# Mutating a minibinder against a bacterial acylphosphatase

A phenylalanine near the C-terminus is the lone aromatic residue in an otherwise largely polar, arginine-rich patch of this bacterial acylphosphatase. The binder is a helical miniprotein of 91 residues. All structures and outcomes here are computed, and none has been checked by experiment.

Target: MAQQRILVSGRVQGVGYRDWVVRTAQRGGLTGWVRNLRDGRVEILAAGEDTALGLFVEACREGPPMARVEHVDSEAVPEDKAHKGFTKRFTA

Starting binder: SRQERRFLRKGKREARKAVRTGLDDGFDRALVEAVLSIKDAKVLIRVLKELLAEVKKLIKEAKKKKNRKALKVLRDFKNDIKELLAAARAR

Structure prediction before any mutation:
């Protein structure tokens, strides 16, 4: 069980990216959340099995068809609170 | 106030546009603008409550039409507004 903070840059807002993230994370058995940042990036906190997280991070480099992902930055972070499911959060 | 009515009109317009398009970014931006622009917590709470009522009305309409795509985006809007109301009331 691991937790990753993932920052996604590029044309990733207004293209269905967050909905795609929720579906993809749920299929991978991951918990956590996704939100837009006011600087144009997308922020994801995802928790689950190491292999599932690795596959998820790689999938984030592609995203949905309308996205143009330029950079994905992933960082392991301490798991401080259990998340229920995988949800969208409001923009920060 | 005129500011209050402006944000309400914009928010309602963007919510209805999201029903037609399935895209949520216009409404998200309208909410962000309201949160950043409305400094009085009581005014912000009033605007958010009115937008919540509009979103609940749209949910009822979308259920009647069995519009599942609209329901998904509208339920996300409802959750967003509730989160912002909780934050505004905690001040």

Each round mutates the best design so far, called the reference, and is compared with it.

## Round 1: D76E

Binder Asp76, in helix 4, has no assignable contacts because the model cannot place the starting design reliably. The mutation ranks about the same. Glu76 forms a salt bridge with target Lys88, but is not kept.

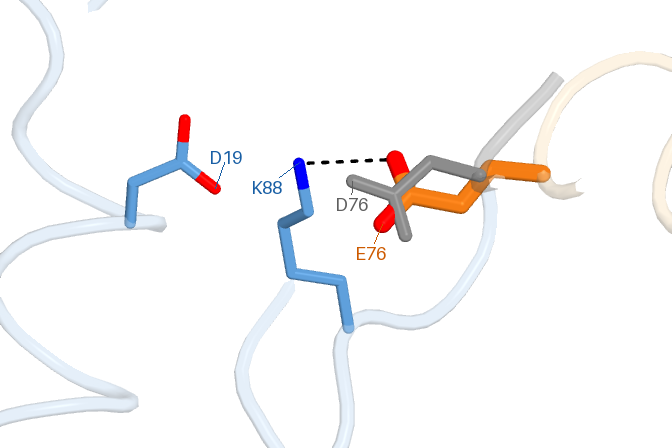
D76E near target Asp19 and Lys88, with the old side chain gray, the new one orange and target residues blue. These views use one predicted model apiece and draw its polar contacts as dashes; the description keeps to bonds found in a majority of the models.

## Round 2: D28E + L36D

Both positions lie in helix 2, with no defined partners yet. The pair ranks better and becomes the reference. Glu28 forms a salt bridge with target Arg18, rests against Phe90 and Thr91, and hydrogen-bonds to Thr91's side chain and backbone. Asp36 pairs with target Arg38. Both acids plausibly suit this basic surface, though their contributions cannot be separated.

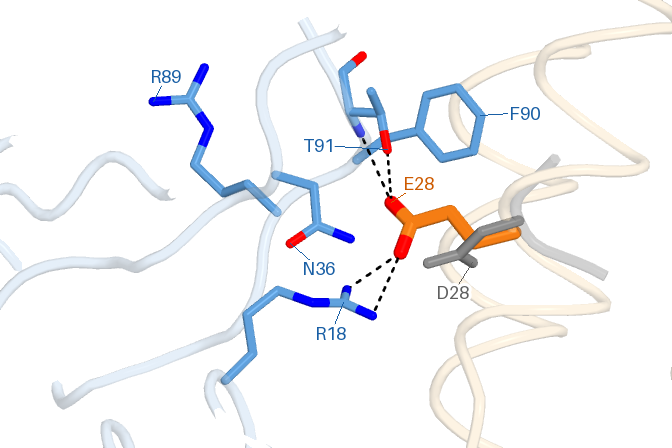
D28E with target Arg18, Asn36, Arg89, Phe90 and Thr91.

## Round 3: K69R + D80A

In helix 4, Lys69 has no lasting target contact, while Asp80 lies against target Phe90. The ranking is essentially unchanged, so the reference stays. Arg69 finds no partner either, and the smaller Ala80 only grazes the ring.

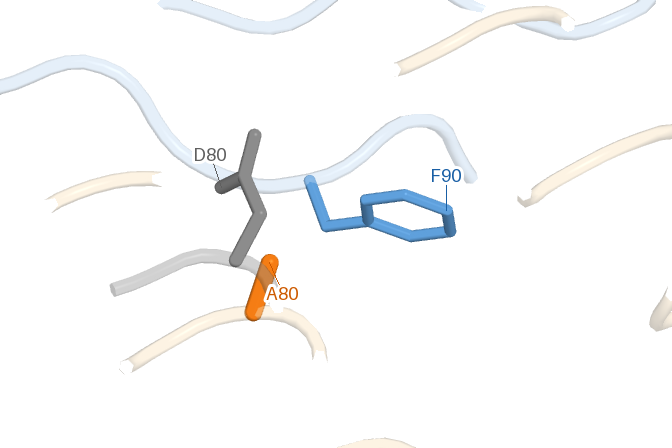
D80A beside target Phe90.

## Round 4: L31F + D36H

On helix 2, Leu31 contacts target Phe90 and Asp36 pairs with target Arg38. The calculation strongly disfavors the variant, which has no reliable bound arrangement. Phenylalanine may crowd the target's ring, and a mostly neutral histidine is probably a poor substitute for the acid.

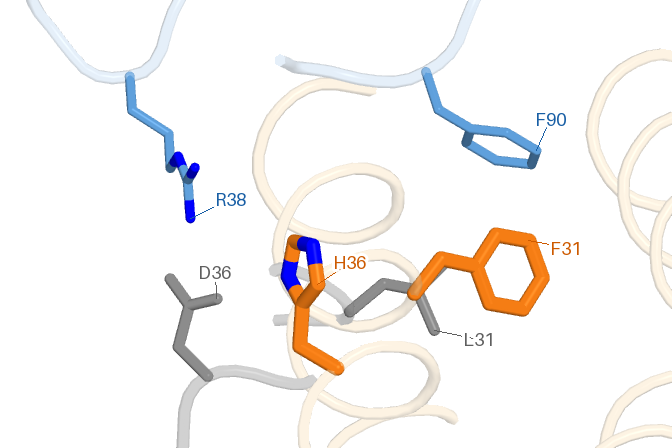
L31F + D36H with target Arg38 and Phe90.

## Round 5: D25H + E28V

Asp25, in helix 2, touches target Gly14, hydrogen-bonds to its backbone and to target Asn36, and pairs with Arg18. Binder Glu28 shares that arginine and contacts target Phe90 and Thr91. By the model, this variant is far less likely to bind. It cannot be placed with confidence, possibly because two acids around Arg18 disappear together.

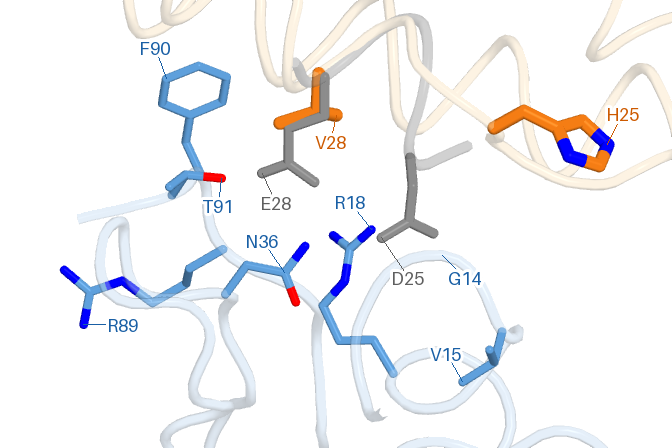
D25H + E28V laid onto the reference pose, with target residues including Gly14, Arg18, Asn36 and Phe90.

## Round 6: G26A

Gly26 sits in helix 2 without a persistent target partner. The ranking hardly moves, and glycine stays. Alanine usually suits a helix better, but here it adds no contact or evident benefit.

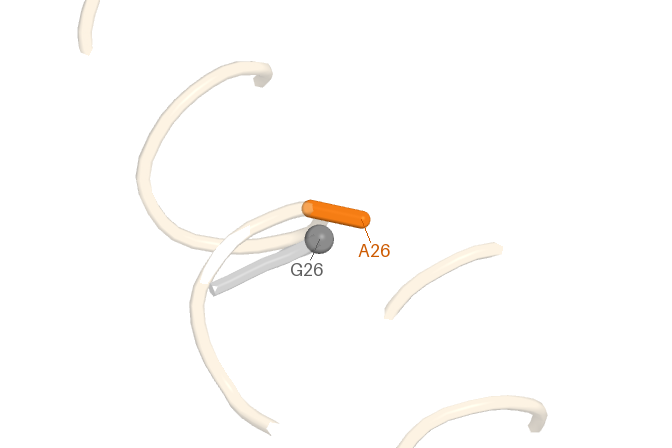
G26A, with no target residue near enough to draw.

## Round 7: V32I + V35A

In helix 2, Val32 rests on target Phe90 and Thr91, and Val35 brushes target Arg38. The pair ranks worse. Ile32 keeps both partners, while Ala35 loses touch. Farther away, binder Asp25 loses its hydrogen bonds to target Gly14 and Asn36 and its salt bridge to Arg18, suggesting that altered packing shifts the helix.

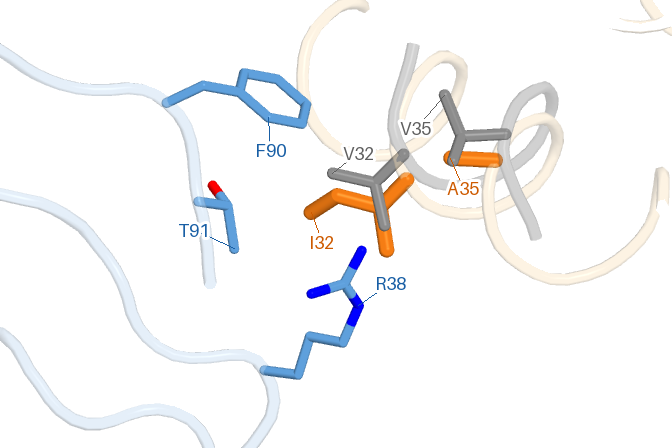
V32I + V35A with target Arg38, Phe90 and Thr91.

## Round 8: E28L + D36A

Binder Glu28 engages target Arg18, Phe90 and Thr91, while binder Asp36 engages Arg38. Replacing both ranks far worse, and the model finds no convincing placement. Neither new side chain can form a salt bridge, which probably matters opposite two arginines.

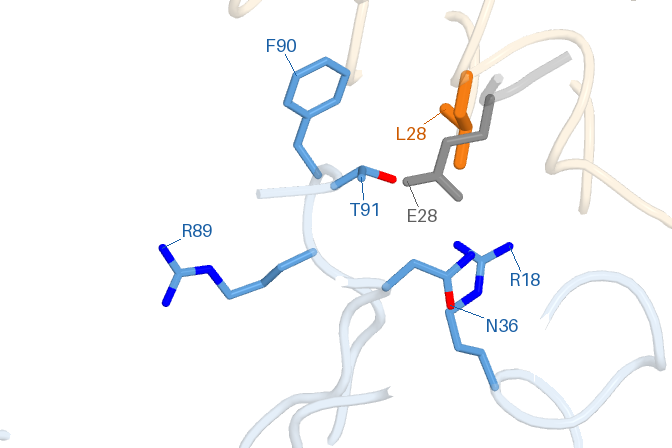
E28L with target Arg18, Asn36, Arg89, Phe90 and Thr91.

## Round 9: F77N

Phe77, in helix 4, makes no sustained contact with the target. The calculation strongly favors the mutation, which joins the reference. Asn77 has no steady target partner either, and binder Glu28 even loses its hydrogen bond to the backbone of target Thr91. The contacts do not explain the gain.

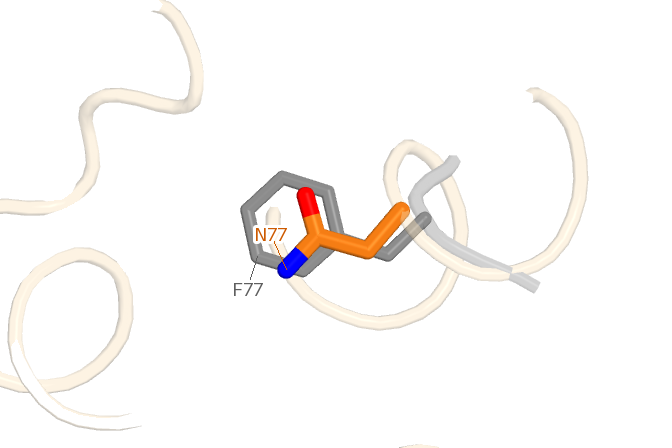
F77N, with no target residue within drawing range.

## Round 10: D80L + L84A

Asp80 and Leu84, a turn apart on helix 4, both lean on target Phe90. The model rates the variant less likely to bind. Both replacements still touch the ring, binder Glu83 gains a salt bridge to target Arg89, and binder Glu28 regains its bond to the Thr91 backbone. Losing leucine's bulk at 84 may outweigh these additions, but Leu80 could also be responsible.

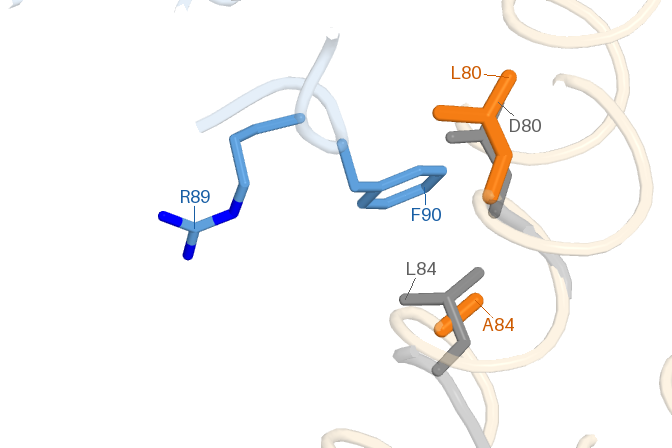
D80L + L84A with target Arg89 and Phe90.

## Round 11: D36E + E83P

Binder Asp36 pairs with target Arg38, and Glu83, in helix 4, hydrogen-bonds to the backbone of target Phe90. This combination ranks far worse. Glu36 preserves the salt bridge, but Pro83 loses contact and binder Asp76 no longer rests against target Lys88. Proline disrupting the helix is the likelier cause, although it is not tested alone.

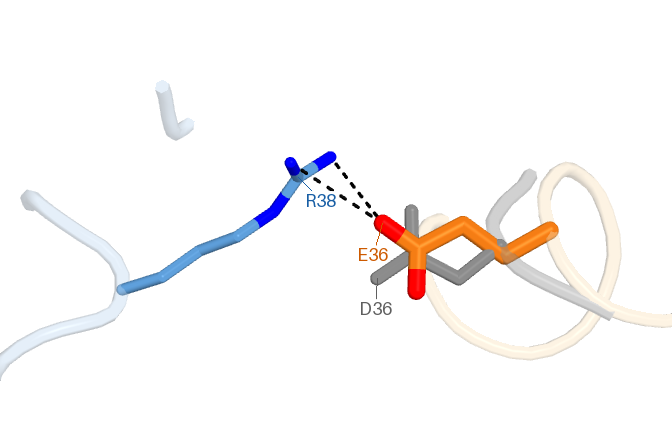
D36E beside target Arg38.

## Round 12: D25L

Binder Asp25 links target Gly14, Arg18 and Asn36. This single mutation is strongly disfavored and leaves no dependable pose. Leucine branches much like aspartate but lacks its charge and hydrogen-bonding oxygens, so the carboxylate appears to be what this site needs.

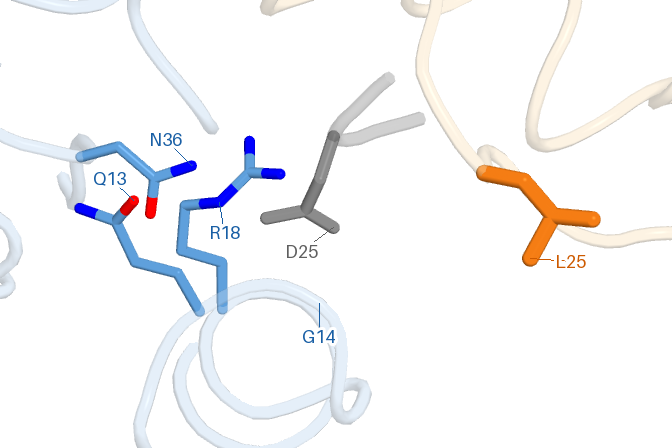
D25L laid onto the reference pose, with target Gln13, Gly14, Arg18 and Asn36.

## Round 13: D25L + E83Y

The same change to Asp25 now accompanies one to Glu83, which bonds to the backbone of target Phe90. Predicted binding is far less likely. Leu25 only skims target Gly14, and binder Asp24 loses its salt bridge to target Lys88. Tyr83 lies against Phe90 and binder Glu28 recovers its bond to the Thr91 backbone, but these apparently cannot replace the lost polar contacts.

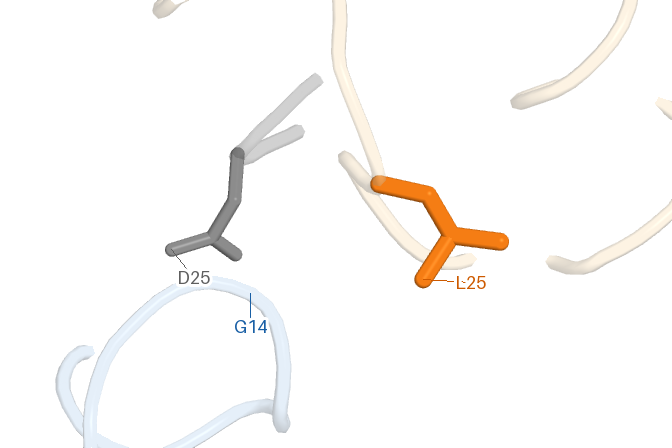
D25L near target Gly14, with the old binder laid onto the new pose.

## Round 14: L23N + E83Q

Leu23, in a binder loop, lightly touches target Gly14, Val15 and Gly16, while binder Glu83 holds the Phe90 backbone. The variant ranks far worse. Asn23 brushes target Val15, Gly16 and Asp19, and Gln83 scarcely reaches Phe90. Binder Asp25 trades its bond to target Asn36 for bonds to the Val15 and Gly16 backbone, and binder Asp24 comes close to target Asp19. Repulsion between those last two acids, or the lost bond at 83, could contribute.

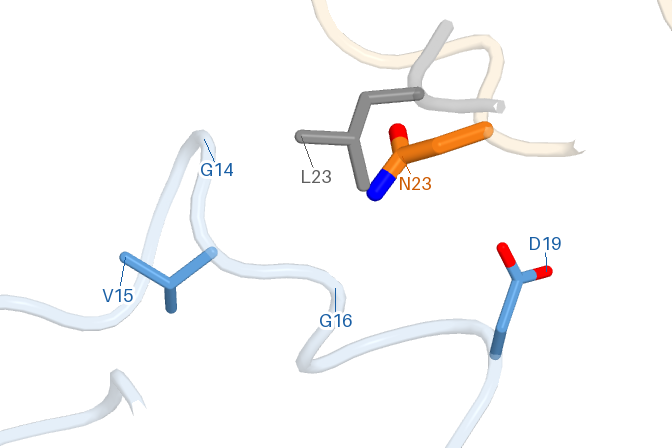
L23N with target Gly14, Val15, Gly16 and Asp19.

## Round 15: N67D + D80A

Asn67 sits in a binder loop with no regular target contact, and Asp80 adjoins target Phe90. The pair is favored and carried forward. Asp67 gains no partner, Ala80 contacts the ring, and binder Glu83 now settles against Phe90 too. Removing a charge beside an aromatic ring may help, but D80A brings no gain in round 3, alongside K69R and before F77N, so neither mutation can take sole credit.

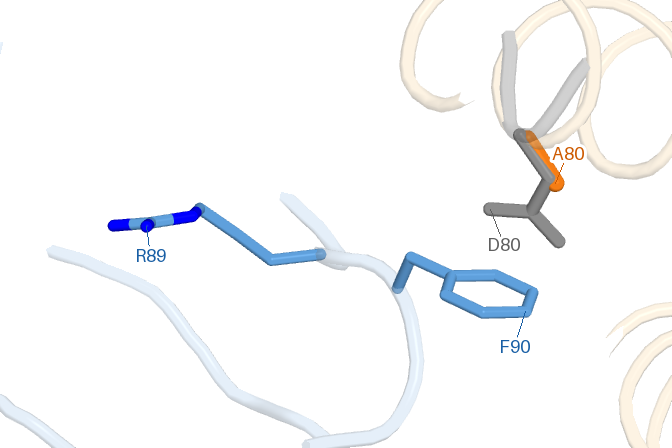
D80A with target Arg89 and Phe90.

## Round 16: L84F

Leu84, in helix 4, sits against target Phe90. By the model, the mutant is far less likely to bind. Phe84 loses that contact and merely grazes target Thr91, suggesting that a rigid ring fits poorly in leucine's place.

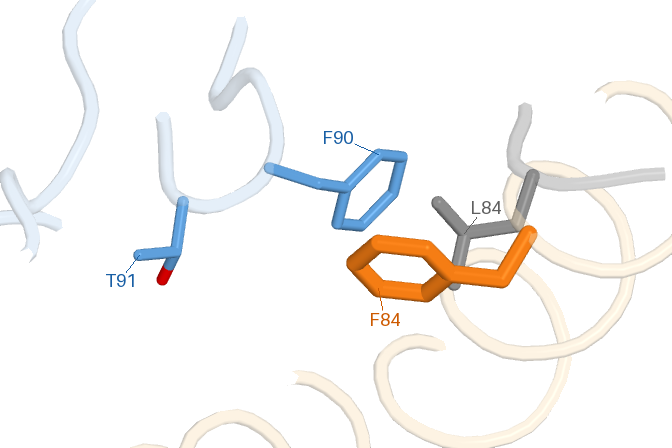
L84F with target Phe90 and Thr91.

## What the predictions favor

The best design comes from round 15 and carries D28E + L36D + N67D + F77N + D80A. It ranks far better than the start, and its interface is modeled with confidence.

Final binder: SRQERRFLRKGKREARKAVRTGLDDGFERALVEAVDSIKDAKVLIRVLKELLAEVKKLIKEAKKKKDRKALKVLRDNKNAIKELLAAARAR

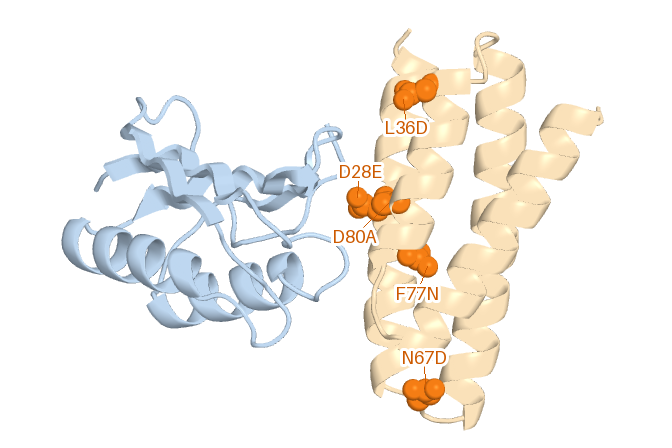
The final complex, with the target pale blue, the binder pale orange and side chains that differ from the start as orange spheres.

The predictions favor acids along helix 2. Binder Asp24, Asp25 and Glu28 share target Arg18, Asp24 also reaches target Lys88, and binder Asp36 meets target Arg38. The evidence is clearest for Asp25, the only one of these mutated alone. From helix 4, Lys72 pairs with target Asp19 and Asp76 with target Lys88, although Asp76 also sits near Asp19's like charge.

Around target Phe90, the model prefers aliphatic side chains, namely binder Leu31, Val32, Ala80 and Leu84, with Glu83 bonding to the target backbone. It also prefers asparagine to phenylalanine at binder position 77, despite the lack of steady target contact there.

The calculations argue against removing the helix 2 acids or putting phenylalanine at 84. On the weaker evidence of paired mutations, they also discourage larger side chains at 31 and 32 and replacing Glu83.